The target is a Mut7-C RNAse domain-containing protein from Acidilobales.

Target sequence: MQQSNKFIVDAMLGTLAKWLRMMGYDTLYSKSYNDAQILSIAARTGRIIITSDKGLHRRAEKLKLKAVLLPEVDVARNLARLASEGLIELRADPSISRCPICNGPLREVTDKNIIRGRVPPGALARYGKFYVCVKCGHVYWEGGHWNNIRKIVNDARMLVQSSKVISENDEKSP

Starting minibinder sequence: NKMKKIIRKILKFLKFLLKITDKIMAFLLKIYLKLMKYYEEKGDEKMVKKVNDTLFPIIAFLADIDDKIEDKAKYYYKLLNQ

Structure prediction before any mutation:
Amino acid sequence: MQQSNKFIVDAMLGTLAKWLRMMGYDTLYSKSYNDAQILSIAARTGRIIITSDKGLHRRAEKLKLKAVLLPEVDVARNLARLASEGLIELRADPSISRCPICNGPLREVTDKNIIRGRVPPGALARYGKFYVCVKCGHVYWEGGHWNNIRKIVNDARMLVQSSKVISENDEKSP
Amino acid sequence: NKMKKIIRKILKFLKFLLKITDKIMAFLLKIYLKLMKYYEEKGDEKMVKKVNDTLFPIIAFLADIDDKIEDKAKYYYKLLNQ
């Protein structure tokens, strides 16, 4: 039995929501969700709330909902924090990604004629693998956003590793 | 002294209120989830929206009230330990 965690992210953490989707995590996000909507969706779906708002986090705790308080906005630090808590795996694999815009599933394009005119001609000539969101129709490829996700995943992995080294030094120090 | 006795009585009352609000929130949330599941399975979108728009805001409001009561209790606890 394998289940990936599912998330709902508050309005202030939209960039984090996009990267979670690109890592393959089903992540609900909207600038129009108010706190009550986030709480009600989490209560109904069992999704983990990710928020920078202490008030929302406290209300989630009072309702015995799963929630993580991330007061920082730095994406790599937030991803490292989530990975350190065992909530996500840090991965950059386009074949398991979700659409960063609408959270829809991606499908590999087997016929490039389907996407001709929807992708810059230079990208079509340079890259071999393209993915289309089945829900919103946006097209993605490994050269653009995927270099950025590899960098952020690597940065987060290094932050996780640095955290382990610091913890070991604190234990030996006293 | 008399002041610490009064503070202890206030704390006892606030803890009692927290116990009550916690029970009411748990009960209403249980009802909310059962109603939402029931109407979602029936495909009754009007009742799903009505339950979500009426009942859940009450539950969220109680969570805010519970939080404020707890903050008050923390305040008086600090006064007792001066």
């Amino acid at each position: 039995m394998q289940q990936s965690n599912k998330f709902i992210v508050d309005a202030m953490l939209g960039t984090l929501a996009k990267w979670l989707r690109m890592m393959g995590y089903d992540t609900l996000y909207s600038k129009s969700y108010n706190d009550a909507q986030i709480l009600s969706i989490a209560a109904r779906t069992g999704r983990i709330i990710i928020t920078s708002d202490k008030g929302l986090h406290r209300r989630a705790e009072k309702l015995k909902l799963k929630a993580v308080l991330l007061p920082e906005v730095d994406v790599a630090r937030n991803l490292a924090r989530l990975a350190s808590e065992g909530l996500i795996e840090l991965r950059a694999d386009p074949s398991i990604s979700r659409c960063p815009i609408c959270n829809g599933p991606l499908r590999e394009v087997t016929d490039k004629n389907i996407i001709r005119g929807r992708v810059p001609p230079g990208a079509l000539a340079r890259y071999g693998k393209f993915y289309v969101c089945v829900k919103c129709g946006h097209v993605y490829w490994e050269g653009g956003h995927w270099n950025n996700i590899r960098k952020i995943v690597n940065d987060a992995r290094m932050l996780v590793q640095s955290s382990k080294v610091i913890s070991e030094n604190d234990e030996k120090s006293p | 002294n008399k002041m610490k006795k009064i503070i202890r009585k206030i704390l006892k009352f606030l803890k009692f209120l927290l116990k009550i609000t916690d029970k009411i929130m748990a009960f209403l949330l249980k009802i909310y989830l059962k109603l939402m599941k029931y109407y979602e399975e029936k495909g009754d979108e009007k009742m799903v929206k009505k339950v979500n728009d009426t009942l859940f805001p009450i539950i969220a409001f109680l969570a805010d009230i519970d939080d404020k009561i707890e903050d008050k209790a923390k305040y008086y606890y600090k006064l007792l330990n001066q």

All structures and outcomes here are model predictions, and none has been tested experimentally.

Q: Binder D66, in the second helix, lies against target K62 and forms a salt bridge with it. How would you characterise the binding outcome of D66E?

A: Predicted binding is impaired. E66 still touches target K62, but the salt bridge is gone, although one appears elsewhere between binder D22 and target K64. Glutamate keeps the charge and adds a methylene, so the longer side chain may fit this spot less well. The starting sequence remains the working design.

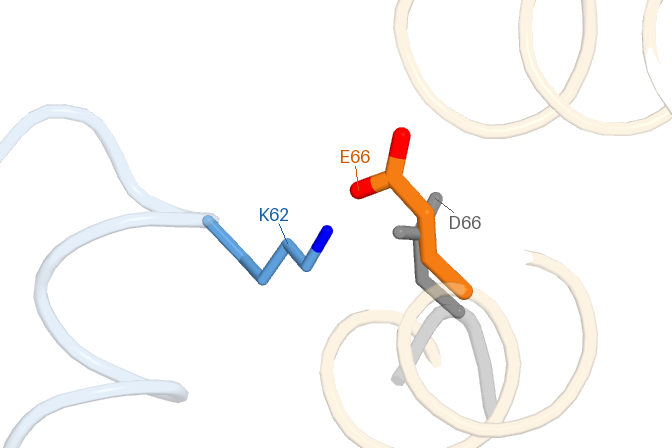
D66E beside target K62, with the old side chain in gray, the new one in orange and target residues in blue. Only one of the repeated predictions is pictured each time, with dashes for its possible hydrogen bonds; some don't hold up in repeat predictions, and the text doesn't count them.

Q: Does D66N, which replaces the same aspartate paired with target K62, gain or lose affinity relative to the working design?

A: It is predicted to gain affinity. N66 stays against target K62 and makes a hydrogen bond in place of the salt bridge. Both substitutions at 66 give up that bridge, yet only the one that keeps aspartate's length helps, which suggests that fit matters more here than charge. D66N is carried forward.

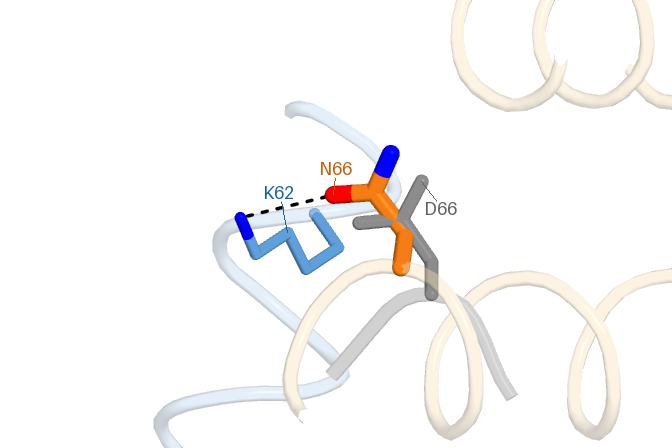
D66N beside target K62.

Q: Binder Y32 and M36, in the first helix, both rest on target R44, and Y32 also hydrogen-bonds to it. Binder F56, in the second helix, covers target L39 and S40. Following Y32H, M36L and F56G together, how does the binder compare with the working design?

A: It is predicted to bind far worse, and it adopts a different pose. H32 hydrogen-bonds to the backbone of target V134 and touches target K135. L36 only grazes target R118, C136 and G137, while G56 brushes target V134 and K135. Shrinking these side chains probably removes much of what holds the binder at its original site, but no single substitution can be blamed. None is kept.

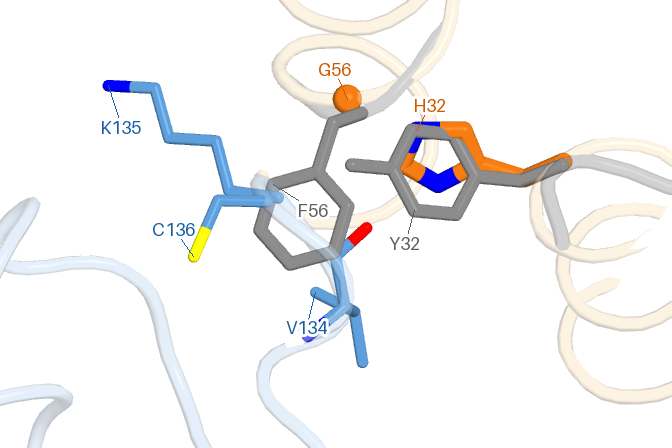
F56G and Y32H near target V134, K135 and C136, with the old binder laid onto the new pose.

Q: Binder D67, in the second helix, leans on target R58 and forms a salt bridge with it. What is the binding outcome of D67E?

A: Predicted binding is greatly impaired. E67 keeps both the contact and the salt bridge with target R58, and binder K74 now sits near that arginine, positive charge beside positive charge. These contacts do not readily explain so large a loss, but preserving a salt bridge evidently does not guarantee a good outcome. D67 stays.

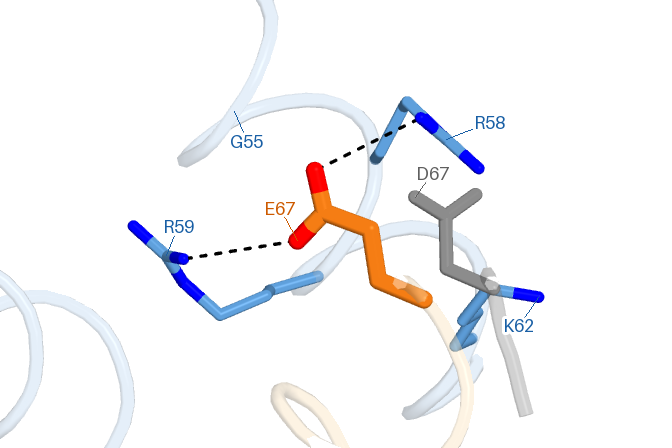
D67E among target G55, R58, R59 and K62.

Q: Binder I59, in the second helix, makes a hydrophobic contact with target L63. Would you expect I59E to gain or lose affinity?

A: It is predicted to lose a great deal. The variant has no reliable pose, so its contacts cannot be described. A plausible reason is that a carboxylate next to a leucine sheds water without finding a charged partner in return. I59 is retained.

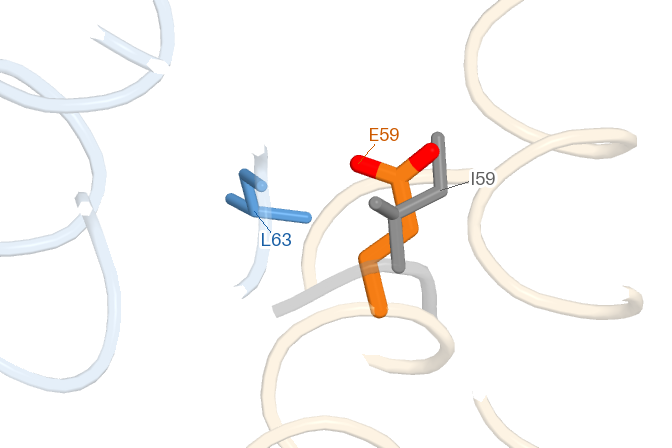
I59E near target L63, with the variant laid onto the earlier design's pose.

Q: Return to binder D67 and its salt bridge with target R58. Following D67I, how does the binder compare with the working design?

A: It is predicted to bind better. I67 nestles against target R58, R59 and K62. Binder E70 gains a salt bridge with target R58, and binder K74 comes near that same arginine. Meanwhile, binder I59 loosens its contact with target L63, and binder A63 loses its contact with target R59.

Arginine and lysine carry their charges on long hydrocarbon stems. Isoleucine probably suits those stems better than either acid, while binder E70 takes over the charge pairing. The approach of K74 also occurred with D67E, so it does not distinguish the two outcomes. D67I joins D66N in the working design.

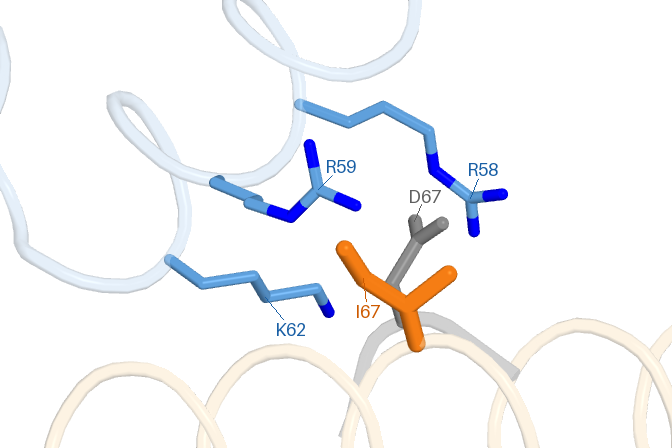
D67I among target R58, R59 and K62.

Q: Binder K74, farther along the second helix, places its positive charge close to target R58. How would you characterise the effect of K74N on binding?

A: Predicted binding is essentially unchanged. N74 makes no steady contact with the target. Removing a like charge might seem helpful, but a flexible lysine screened by water probably costs little to begin with. The working design keeps K74.

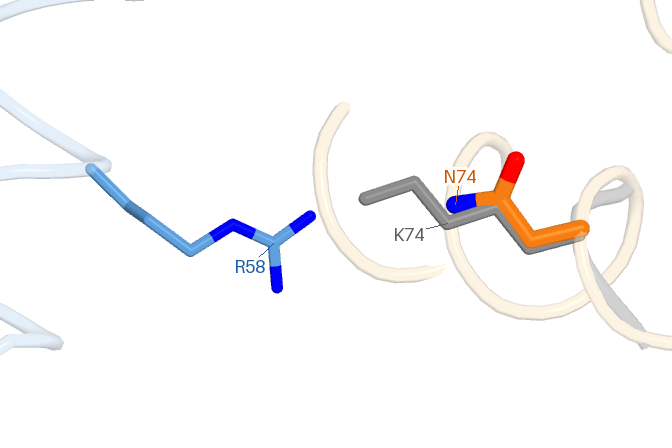
K74N near target R58.

Q: Binder K30, in the first helix, has no lasting contact with the target. Does K30R gain or lose affinity?

A: The prediction shows neither a clear gain nor a clear loss. R30 does not engage the target either, and exchanging one positive side chain for another away from the interface would be expected to matter little. It is not carried forward.

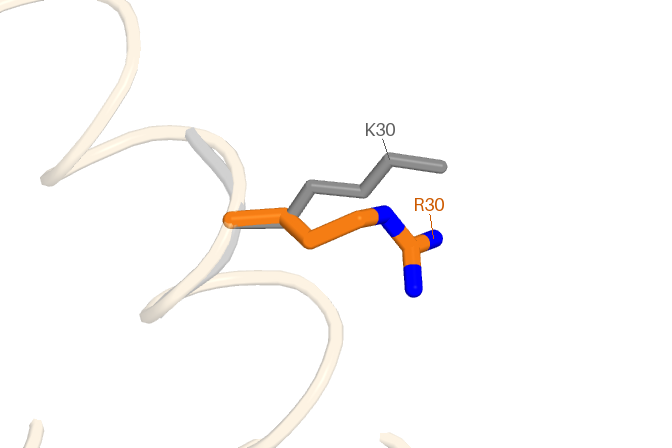
K30R, with no target residue close enough to be drawn.

Q: Binder F56 rests its ring on target L39 and S40. Following F56W, how does the binder compare with the working design?

A: It is predicted to bind comparably. W56 keeps those contacts, reaches target A43 and L63, and hydrogen-bonds to the backbone of target A36. There appears to be room for a larger aromatic ring, but the added contacts bring no clear benefit. F56 stays.

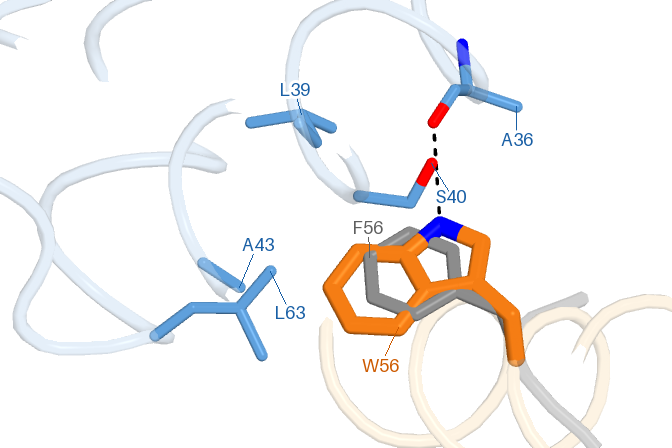
F56W among target A36, L39, S40, A43 and L63.

Q: F56Y adds a hydroxyl to the same binder ring over target L39 and S40. What is the binding outcome?

A: Predicted binding is greatly impaired. Y56 still touches both target residues and hydrogen-bonds to the backbone of target L39, while binder Y32 and N52 gain hydrogen bonds to target S40. The contacts alone do not explain the loss. Since tryptophan is tolerated, bulk is an unlikely cause; a hydroxyl at the ring's tip may cost more to bury than its hydrogen bond repays. The substitution is dropped.

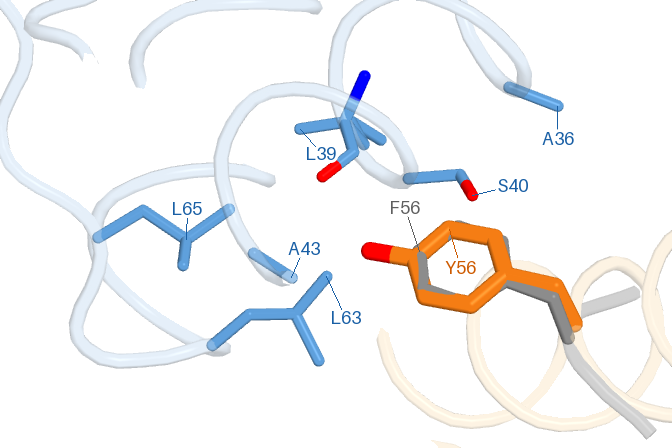
F56Y among target A36, L39, S40, A43, L63 and L65.

Q: Binder F56 covers target L39 and S40, binder I59 now only grazes target L63, and binder I67 lies against target R58, R59 and K62. Does combining F56Y, I59M and I67L gain or lose affinity?

A: It is predicted to lose affinity heavily, and no dependable pose emerges. F56Y was very damaging by itself and could account for the result, so little can be concluded about methionine at 59 or leucine at 67. The working design is unchanged.

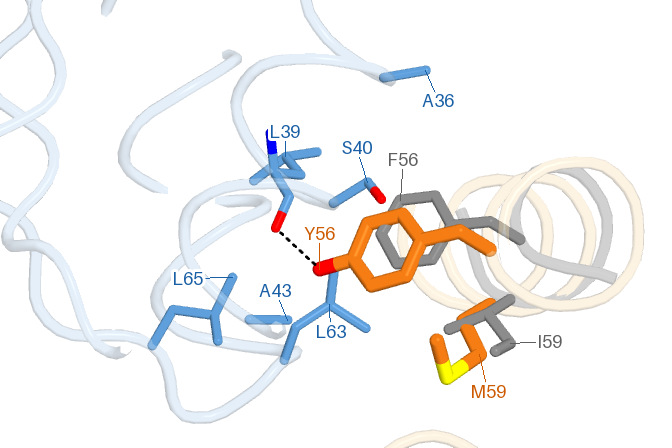
F56Y and I59M near target A36, L39, S40, A43, L63 and L65.

Q: Binder Y32 lies against target R44 and hydrogen-bonds to it. Following Y32F, how does the binder compare with the working design?

A: It is predicted to bind about equally well. F32 stays against target R44 without the hydrogen bond, and binder N52 gains a hydrogen bond to target S40. The ring probably supplies most of this position's value, although the new bond could be offsetting a small loss. Y32 is retained.

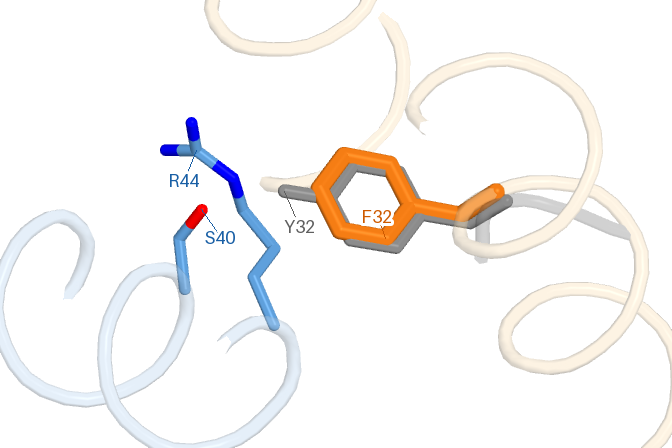
Y32F near target S40 and R44.

Q: Binder V48, A60 and K72 all belong to the second helix, and none steadily touches the target. How would you characterise the outcome of V48A, A60L and K72I together?

A: Predicted binding is improved. L60 reaches target A36 and L39, while A48 and I72 remain out of contact, and binder A63 loses its contact with target L63. Leucine plausibly fills a hydrophobic space that alanine was too short to reach. However, no variant isolates A60L, and the other substitutions could act through the binder's own fold. All three are carried forward.

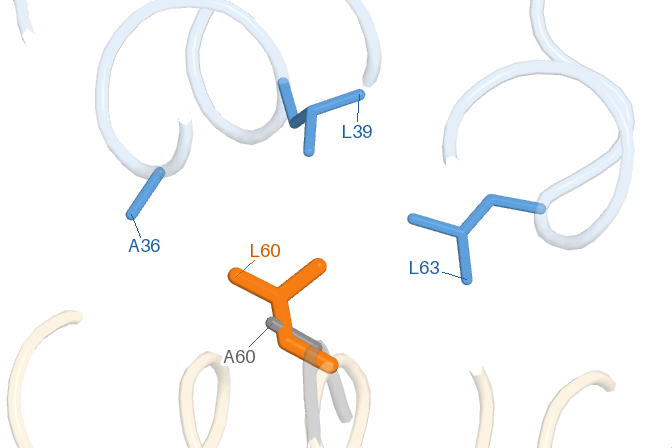
A60L near target A36, L39 and L63.

Q: Binder F56 still sits on target L39 and S40, now with binder L60 a helical turn away. Does F56Y gain or lose affinity in this setting?

A: It is predicted to lose affinity, though by less than before. Y56 again touches target L39 and S40 and hydrogen-bonds to the backbone of the former, and binder A63 regains contact with target L63. A repeated loss in a changed background supports the inference that the hydroxyl is poorly suited here. F56 stays.

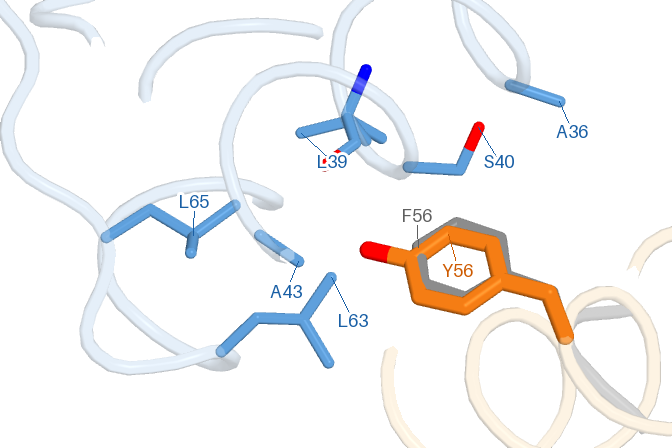
F56Y among target A36, L39, S40, A43, L63 and L65.

Q: Binder D71, in the second helix, forms a salt bridge with target R58. Following D71H, how does the binder compare with the working design?

A: It is predicted to bind comparably. H71 has no steady target contact, and binder K74 is no longer close to target R58. The bridge may be dispensable because binder E70 also pairs with that arginine, or its loss may be balanced by reduced repulsion. D71 is retained.

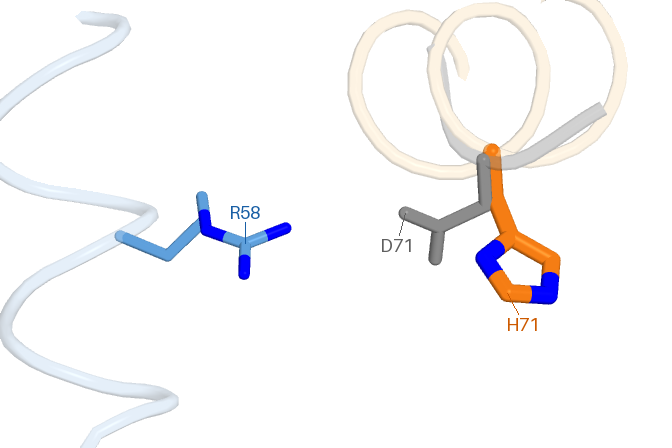
D71H near target R58.

The best design overall carries V48A, A60L, D66N, D67I and K72I. It is predicted to bind far better than the starting design, and its interface is modelled with confidence.

Final sequence: NKMKKIIRKILKFLKFLLKITDKIMAFLLKIYLKLMKYYEEKGDEKMAKKVNDTLFPIILFLADINIKIEDIAKYYYKLLNQ

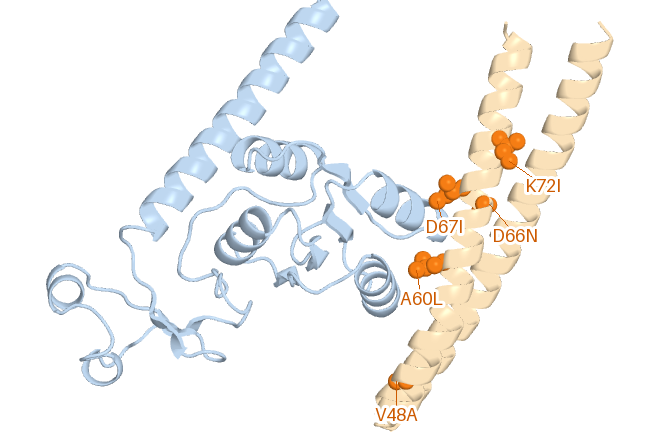
The final complex, with the target in pale blue, the binder in pale orange and side chains that differ from the start as orange spheres.

Against this target, the predictions favor nonpolar contacts on its helices, supported by polar partners for its basic residues. On the binder's first helix, Y32, L33 and M36 gather around target R44, with binder E40 supplying a salt bridge; either tyrosine or phenylalanine serves at 32. On the second helix, the predictions favor phenylalanine or tryptophan at 56 over target L39 and S40, and retaining isoleucine at 59. Leucine at 60, against target A36 and L39, belongs to a favorable combination.

At the target's basic patch of R58, R59 and K62, they favor a short, neutral asparagine at binder position 66 and a hydrophobic isoleucine at 67. Binder D64 and E70 provide salt bridges there, though neither was varied, while the substitutions tried at 71 and 74 matter little. The changes to avoid are tyrosine at 56, glutamate at 59, 66 or 67, and shrinking 32, 36 and 56 together.